Side-chain changes in a minibinder against a bacterial N-acetyltransferase domain

The surface that this minibinder covered on its target, a bacterial N-acetyltransferase domain-containing protein, was largely helical, with leucine, isoleucine and phenylalanine side chains lying among lysines and an arginine. All structures and binding outcomes here were computed, not measured.

Target sequence: MSWGKEFVELSKSKHDRDSFDCGEQELNTFIKTQAAKHMQAGISRTMVLPSAHPLLNQKFAICAFYSVAPSSISRETLPAQLAKKLPRYPIPVFLLAQLAVHKEFHGSGLGKVSLIRALKYLWEVNHHMRAYAIVVDCLTDSAQAFYTKFGFEVLCEHNERIRMFLPMKTVEQLFNQ

Starting binder, 63 residues: PVMEERAAMRKRFEREVKRVSKGYSSLFKQFVVELALDKFVETDSKEEALEVVKRRVERKRRQ

Folding the sequences together gives this model.
């Protein structure tokens, strides 16, 4: 099975959520039972990479997904040099809330592909509504190592997870032509 | 199909980017691979895609 060309918004009628398994129960449950409800409520947006070809049930498998939402952080969580130039009110950020790859594609580089596509999407959103940074919350050392490799830096502990951030200026430098 | 050819070409572009952009971040390297793939899909030309790699790496060096 191979993955398709582009991330698209999750559609219950087009995408087969039941066959998704990334090896993490929380993420599997999210895509199967919560993602569509959260989008309808205006809380987050979930983008999926469909399989190149439909399954027998005529739906497309989900090869990977990411979810994004607006959020904020306290300036006190930022390094002092950055924080002193910012207002004392909550700092707007984009939360990359979930990023998951179907276990069939582990070791294929699809996690890297998915991250770059999520960054590009948020870069495009930033043209319309500004945010200072992208944040992720890492449950595992493996997740933290992955984001560290791509330039995210540790910010603080948040809800028993390690919160990391990537400045939007870095993302701008990457995608500006 | 085009998707399977694209997956094979991704691996080739990853190898080339690794070779010409040693010492650069993984984020930058992965970004250049995606640029090359987009050009390849648009033009069906490996040569034009490799030129995208060359130009983007040269621009980074000048920064």
């Amino acid at each position: 099975m191979s993955w398709g060309k582009e991330f698209v918004e999750l559609s219950k009628s087009k995408h087969d959520r039941d066959s998704f398994d990334c090896g993490e129960q929380e993420l599997n449950t999210f895509i199967k039972t919560q993602a569509a409800k959260h989008m309808q409520a205006g809380i987050s947006r979930t983008m999926v990479l469909p399989s190149a070809h439909p399954l027998l049930n005529q739906k497309f498998a989900i090869c990977a997904f990411y979810s994004v939402a607006p959020s904020s952080i306290s300036r006190e969580t930022l390094p002092a040099q950055l924080a002193k130039k910012l207002p004392r009110y909550p700092i707007p950020v984009f939360l990359l809330a979930q990023l998951a790859v179907h276990k069939e594609f582990h070791g294929s580089g699809l996690g890297k592909v998915s991250l770059i596509r999520a960054l590009k999407y948020l870069w495009e959103v930033n043209h319309h509504m500004r945010a200072y940074a992208i944040v992720v919350d890492c449950l595992t050392d493996s997740a933290q190592a992955f984001y560290t490799k791509f330039g995210f830096e540790v910010l603080c502990e948040h809800n028993e997870r390690i919160r990391m951030f990537l400045p939007m200026k870095t993302v701008e430098q990457l995608f500006n032509q | 199909p085009v998707m399977e050819e694209r997956a094979a070409m991704r691996k080739r572009f990853e190898r080339e980017v690794k070779r010409v952009s040693k010492g650069y971040s993984s984020l930058f390297k992965q970004f250049v691979v995606e640029l090359a793939l987009d050009k390849f899909v648009e033009t069906d030309s490996k040569e034009e895609a490799l030129e995208v790699v060359k130009r983007r790496v040269e621009r980074k060096r000048r920064q």

The binder's second helix supplied most of the starting interface through S26, L27, Q30, F31 and E34. Each mutant was made from, and compared with, the best design so far, called the incumbent.

The change L27N replaced a helix 2 leucine that lay against target L119, F150 and L174. Introducing it brought a large decline in predicted binding. The mutant could not be placed on the target with confidence, so its contacts were unknown. A polar amide was probably a poor substitute for leucine among such hydrophobic neighbors.

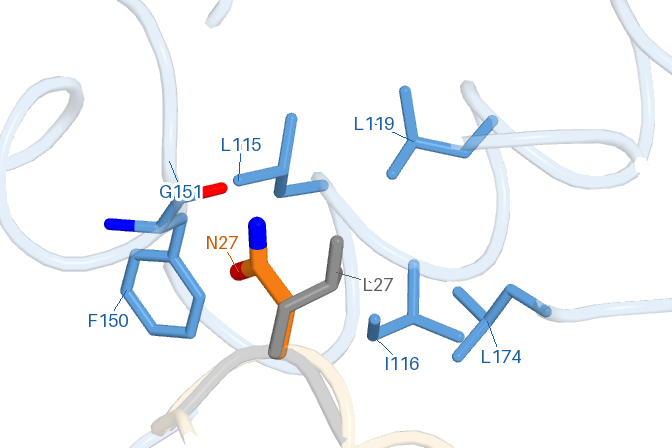
L27N overlaid on the incumbent's pose near target L119, F150 and L174, with the old side chain gray, the new one orange and target residues blue. Throughout, dashed lines are the polar contacts of just the one model drawn; the text follows the consensus of the predictions, so the two can differ.

In helix 3, R59H exchanged an arginine that hydrogen-bonded to the backbone of target Q177. My read of the prediction was that it probably made no real difference. Histidine kept the bond and also rested against Q177. Elsewhere, binder E14 gained a salt bridge to target K112, binder S26 traded packing on target F150 for a hydrogen bond to the K149 backbone, and binder Q30 shifted from target I116 to F150. The starting design remained the incumbent.

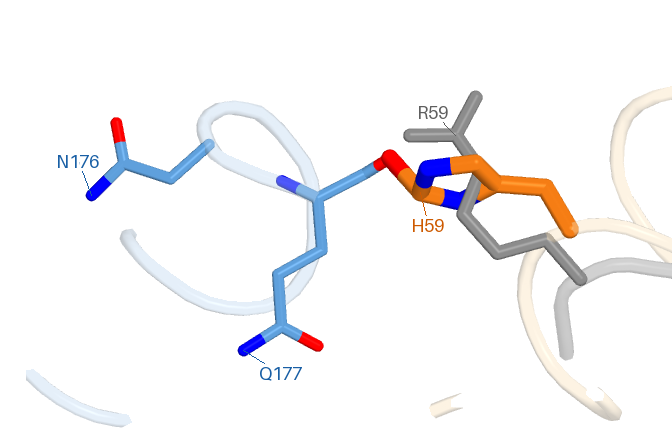
R59H beside target N176 and Q177.

R59M put methionine in place of the same arginine, removing the group that could donate a hydrogen bond to target Q177. Predicted affinity was roughly maintained, and the change was not kept. Methionine lay against Q177 without the bond, while binder E34 picked up contact with target I116. That hydrogen bond therefore seemed to contribute little.

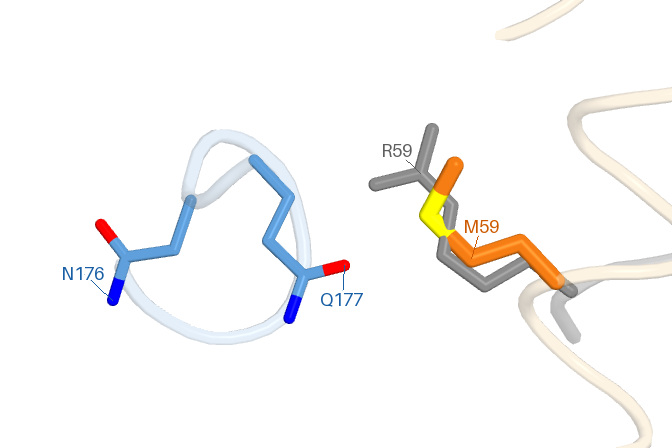
R59M with target N176 and Q177.

L27K placed a lysine where leucine had touched target L119, F150 and L174. With it came a steep drop in modelled binding. No reliable bound arrangement emerged. Lysine has a long hydrocarbon stem, but stripping water from its charged tip to enter this nonpolar patch was likely costly.

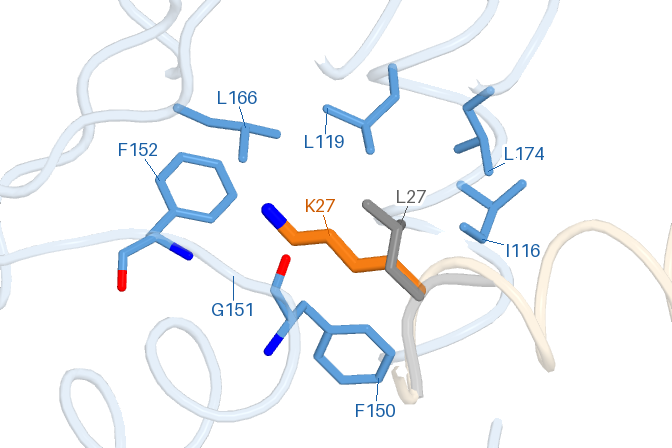
L27K overlaid on the incumbent's pose near target L119, F150, L166 and L174.

R56P altered a helix 3 arginine that only grazed target Q173 and L174. I read the computed result as a probable large loss in affinity. The binder's position became uncertain, which such light contact could hardly explain. Proline lacks the backbone amide hydrogen needed within a helix, so it may have disrupted the binder's own fold.

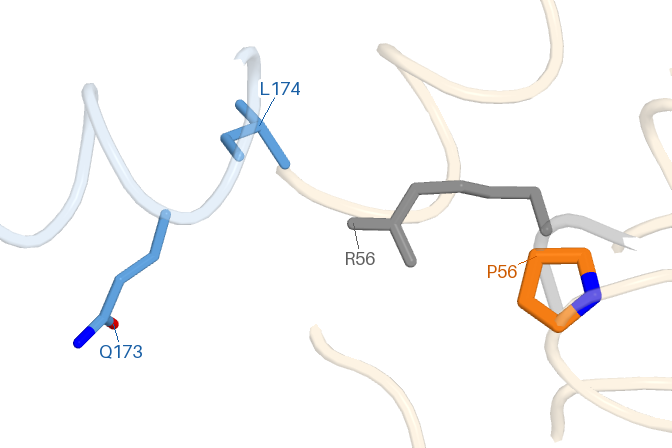
R56P overlaid on the incumbent's pose beside target Q173 and L174.

E34D shortened the helix 2 glutamate that formed a salt bridge with target R117. Predicted affinity worsened, and the complex was too uncertain to yield contacts. Aspartate carries the same charge with one less methylene, so the cause may have been insufficient reach, or its weaker tendency to form helices.

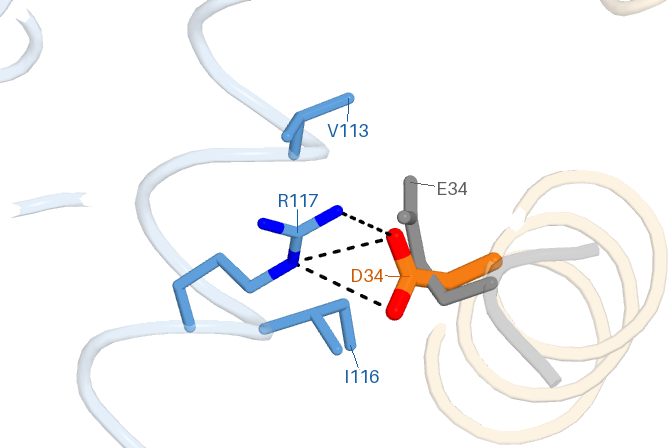
E34D near target V113, I116 and R117.

R56K kept the positive charge at the position that brushed target Q173 and L174. Making this change gave a decline in predicted binding, though a smaller one than with proline. There was no dependable placement, and the original contacts offered little explanation. Since lysine suits helices, the arginine side chain itself apparently mattered too.

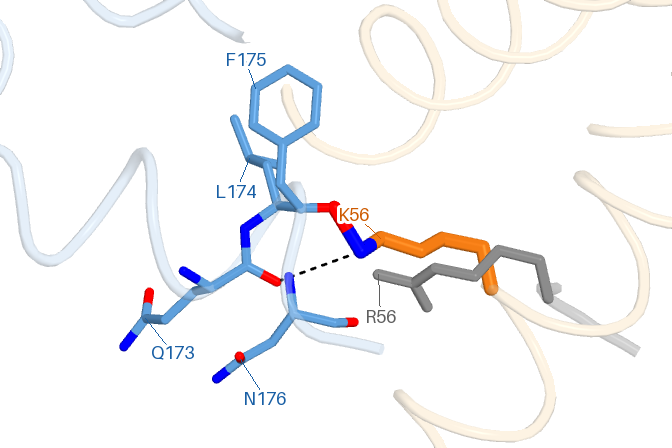
R56K near target Q173, L174, F175 and N176.

L27T substituted threonine for the leucine seated against target L119, F150 and L174. The prediction pointed to a large loss in affinity, with no trustworthy bound structure. Threonine is shorter, partly polar and branched close to the backbone, so it probably filled the space poorly and made the helix less stable.

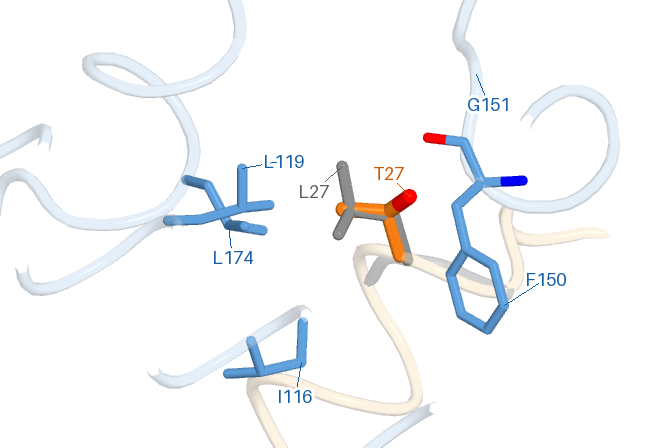
L27T overlaid on the incumbent's pose near target I116, L119, F150 and L174.

L27Y offered an aromatic ring to that leucine's partners, target L119, F150 and L174. Computed affinity fell sharply, and the binder found no convincing seat. Tyrosine may have been too bulky, or its hydroxyl too polar. Together with the other replacements, it suggested that the site selected for both shape and nonpolar character.

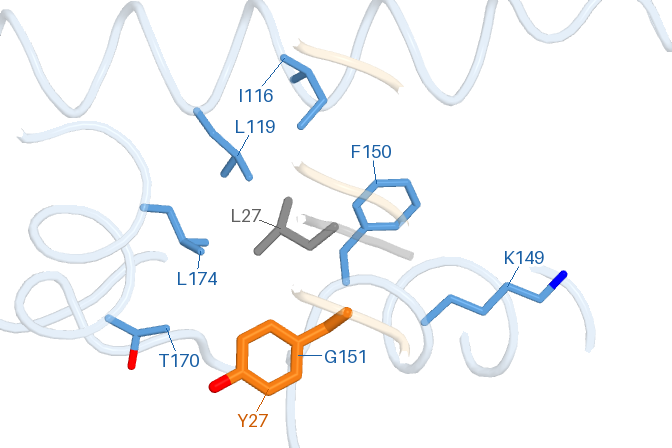
L27Y among target I116, L119, F150, T170 and L174.

S26E changed the neighboring helix 2 serine, which rested on target K149 and F150. Introducing glutamate improved predicted binding, and this mutant became the incumbent. E26 kept both partners, while binder Q30 gained contact with target F150 and binder E34 with target I116. A longer, negative side chain plausibly suited the area around K149, although no salt bridge appeared.

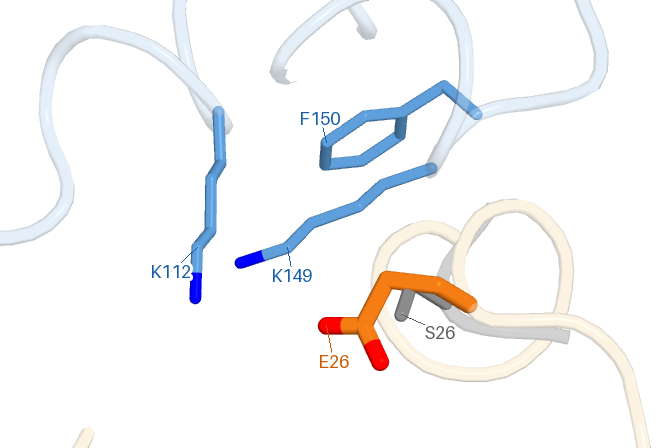
S26E with target K112, K149 and F150.

On the S26E background, L50F enlarged a helix 3 leucine that had no consistent contact with the target. My read was probably no real difference in predicted affinity, and the change was left behind. Phenylalanine made no lasting contact either, so the position seemed to lie outside the interface.

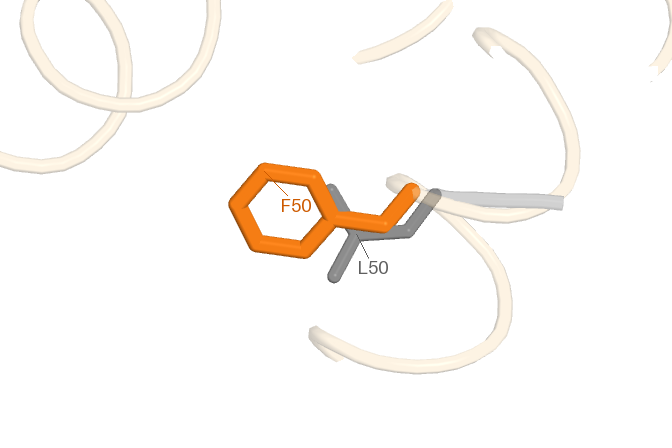
L50F on the binder, with no target residue near enough to draw.

D38F replaced a helix 2 aspartate that formed a salt bridge with target R117 in the incumbent. Expected affinity worsened greatly, and the mutant had no well-defined position on the target. Phenylalanine could not preserve the charge pairing, and its ring may also have crowded this polar part of the interface.

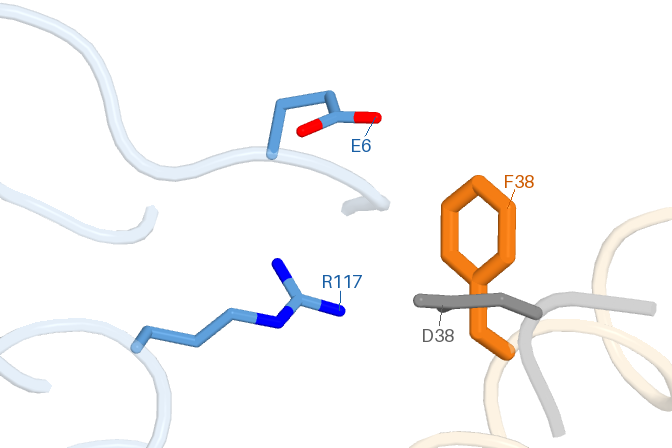
D38F near target E6 and R117.

L27N was then made with E26 present, where the leucine touched target F150 and L174. The result was a large decline in predicted binding, again without a credible placement. The glutamate next door evidently could not compensate for losing the hydrophobic side chain.

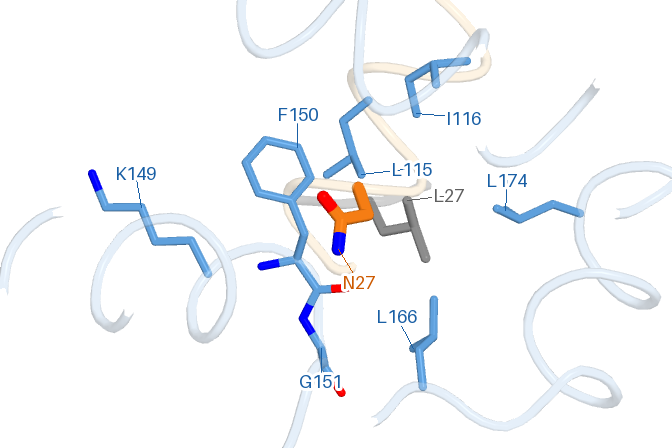
L27N overlaid on the incumbent's pose near target F150, L166 and L174.

M3P put proline near the start of helix 1, where methionine lay against target S2 and W3. I read the prediction as a probable large gain in affinity, and M3P/S26E became the incumbent. P3 sat against A52 in a target loop. Binder R6 now packed against target K5 and binder R10 against target V113, although R10 also approached the like-charged target R117 and binder Q30 lost touch with target F150. Proline is well tolerated in a helix's first turn, and its compact ring may have let helix 1 settle closer to the target.

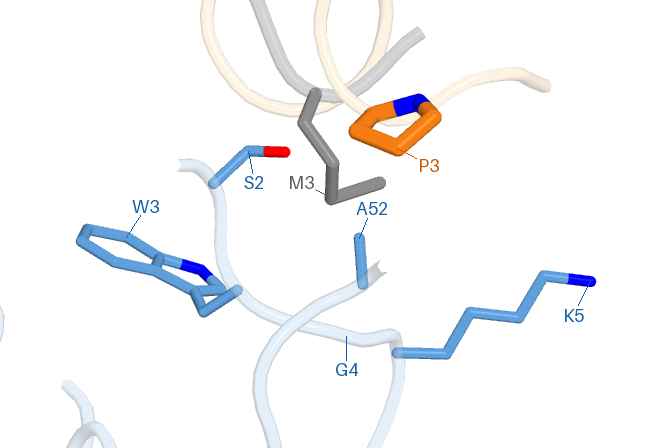
M3P with target S2, W3, G4, K5 and A52.

P3H swapped that proline, with its contact to target A52, for histidine. Predicted affinity dropped steeply, so proline stayed. Histidine touched target S2, as methionine had. Binder R6 lost its hydrogen bond to the target W3 backbone and its packing against target K5, binder R10 left target V113, and binder Q30 returned to target F150. This reversal supported the idea that proline helped seat helix 1.

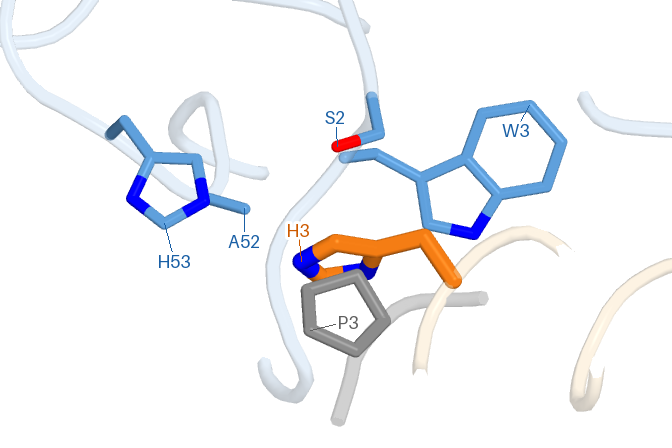
P3H near target S2, W3, A52 and H53.

E26R reversed the charge of the glutamate lying against target K149 and F150. Introducing arginine produced a large decline in modelled binding. It retained both contacts but brought a positive charge close to K149, and binder L27 lost contact with target L166. Electrostatics was the likely reason, since negative glutamate ranked above neutral serine and positive arginine fared poorly.

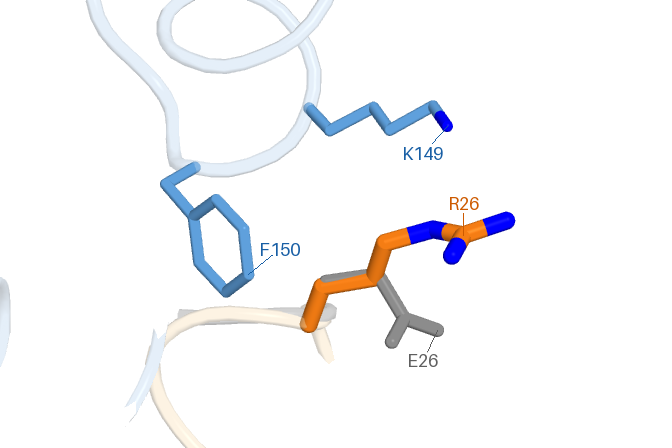
E26R beside target K149 and F150.

The best design of the series was M3P/S26E, which was predicted to bind far better than the start.

Its sequence: PVPEERAAMRKRFEREVKRVSKGYSELFKQFVVELALDKFVETDSKEEALEVVKRRVERKRRQ

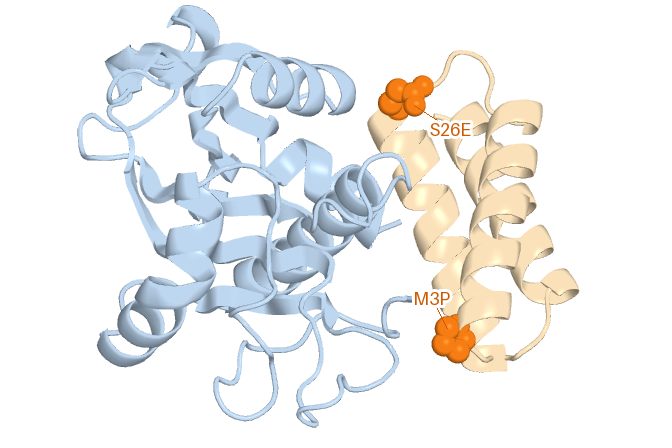
The whole M3P/S26E complex, with the target pale blue, the binder pale orange and the two changed side chains as orange spheres.

For this target, the predictions favored a binder helix 2 with a hydrophobic center and acidic flanks. Binder L27, against target F150, L166 and L174, ranked far above asparagine, lysine, threonine and tyrosine. Binder F31 lay on target L174 and F175, and binder Q30 on target K112 and I116, though neither was varied. On one flank, the preference was for glutamate at binder position 26 beside target K149. On the other, it was for glutamate at 34, reaching target R117, and aspartate at 38, pairing with target R117 and K120.

Beyond that helix, the predictions favored proline at binder position 3, against target A52, with binder R6 hydrogen-bonded to the backbone of target W3 and G4. They also favored keeping binder R56 despite its light contact, whereas positions 50 and 59 tolerated the replacements tried. They argued against polar or oversized side chains at binder position 27, positive charge at 26, a shorter acid at 34, an aromatic in place of the acid at 38, and proline within helix 3 at 56.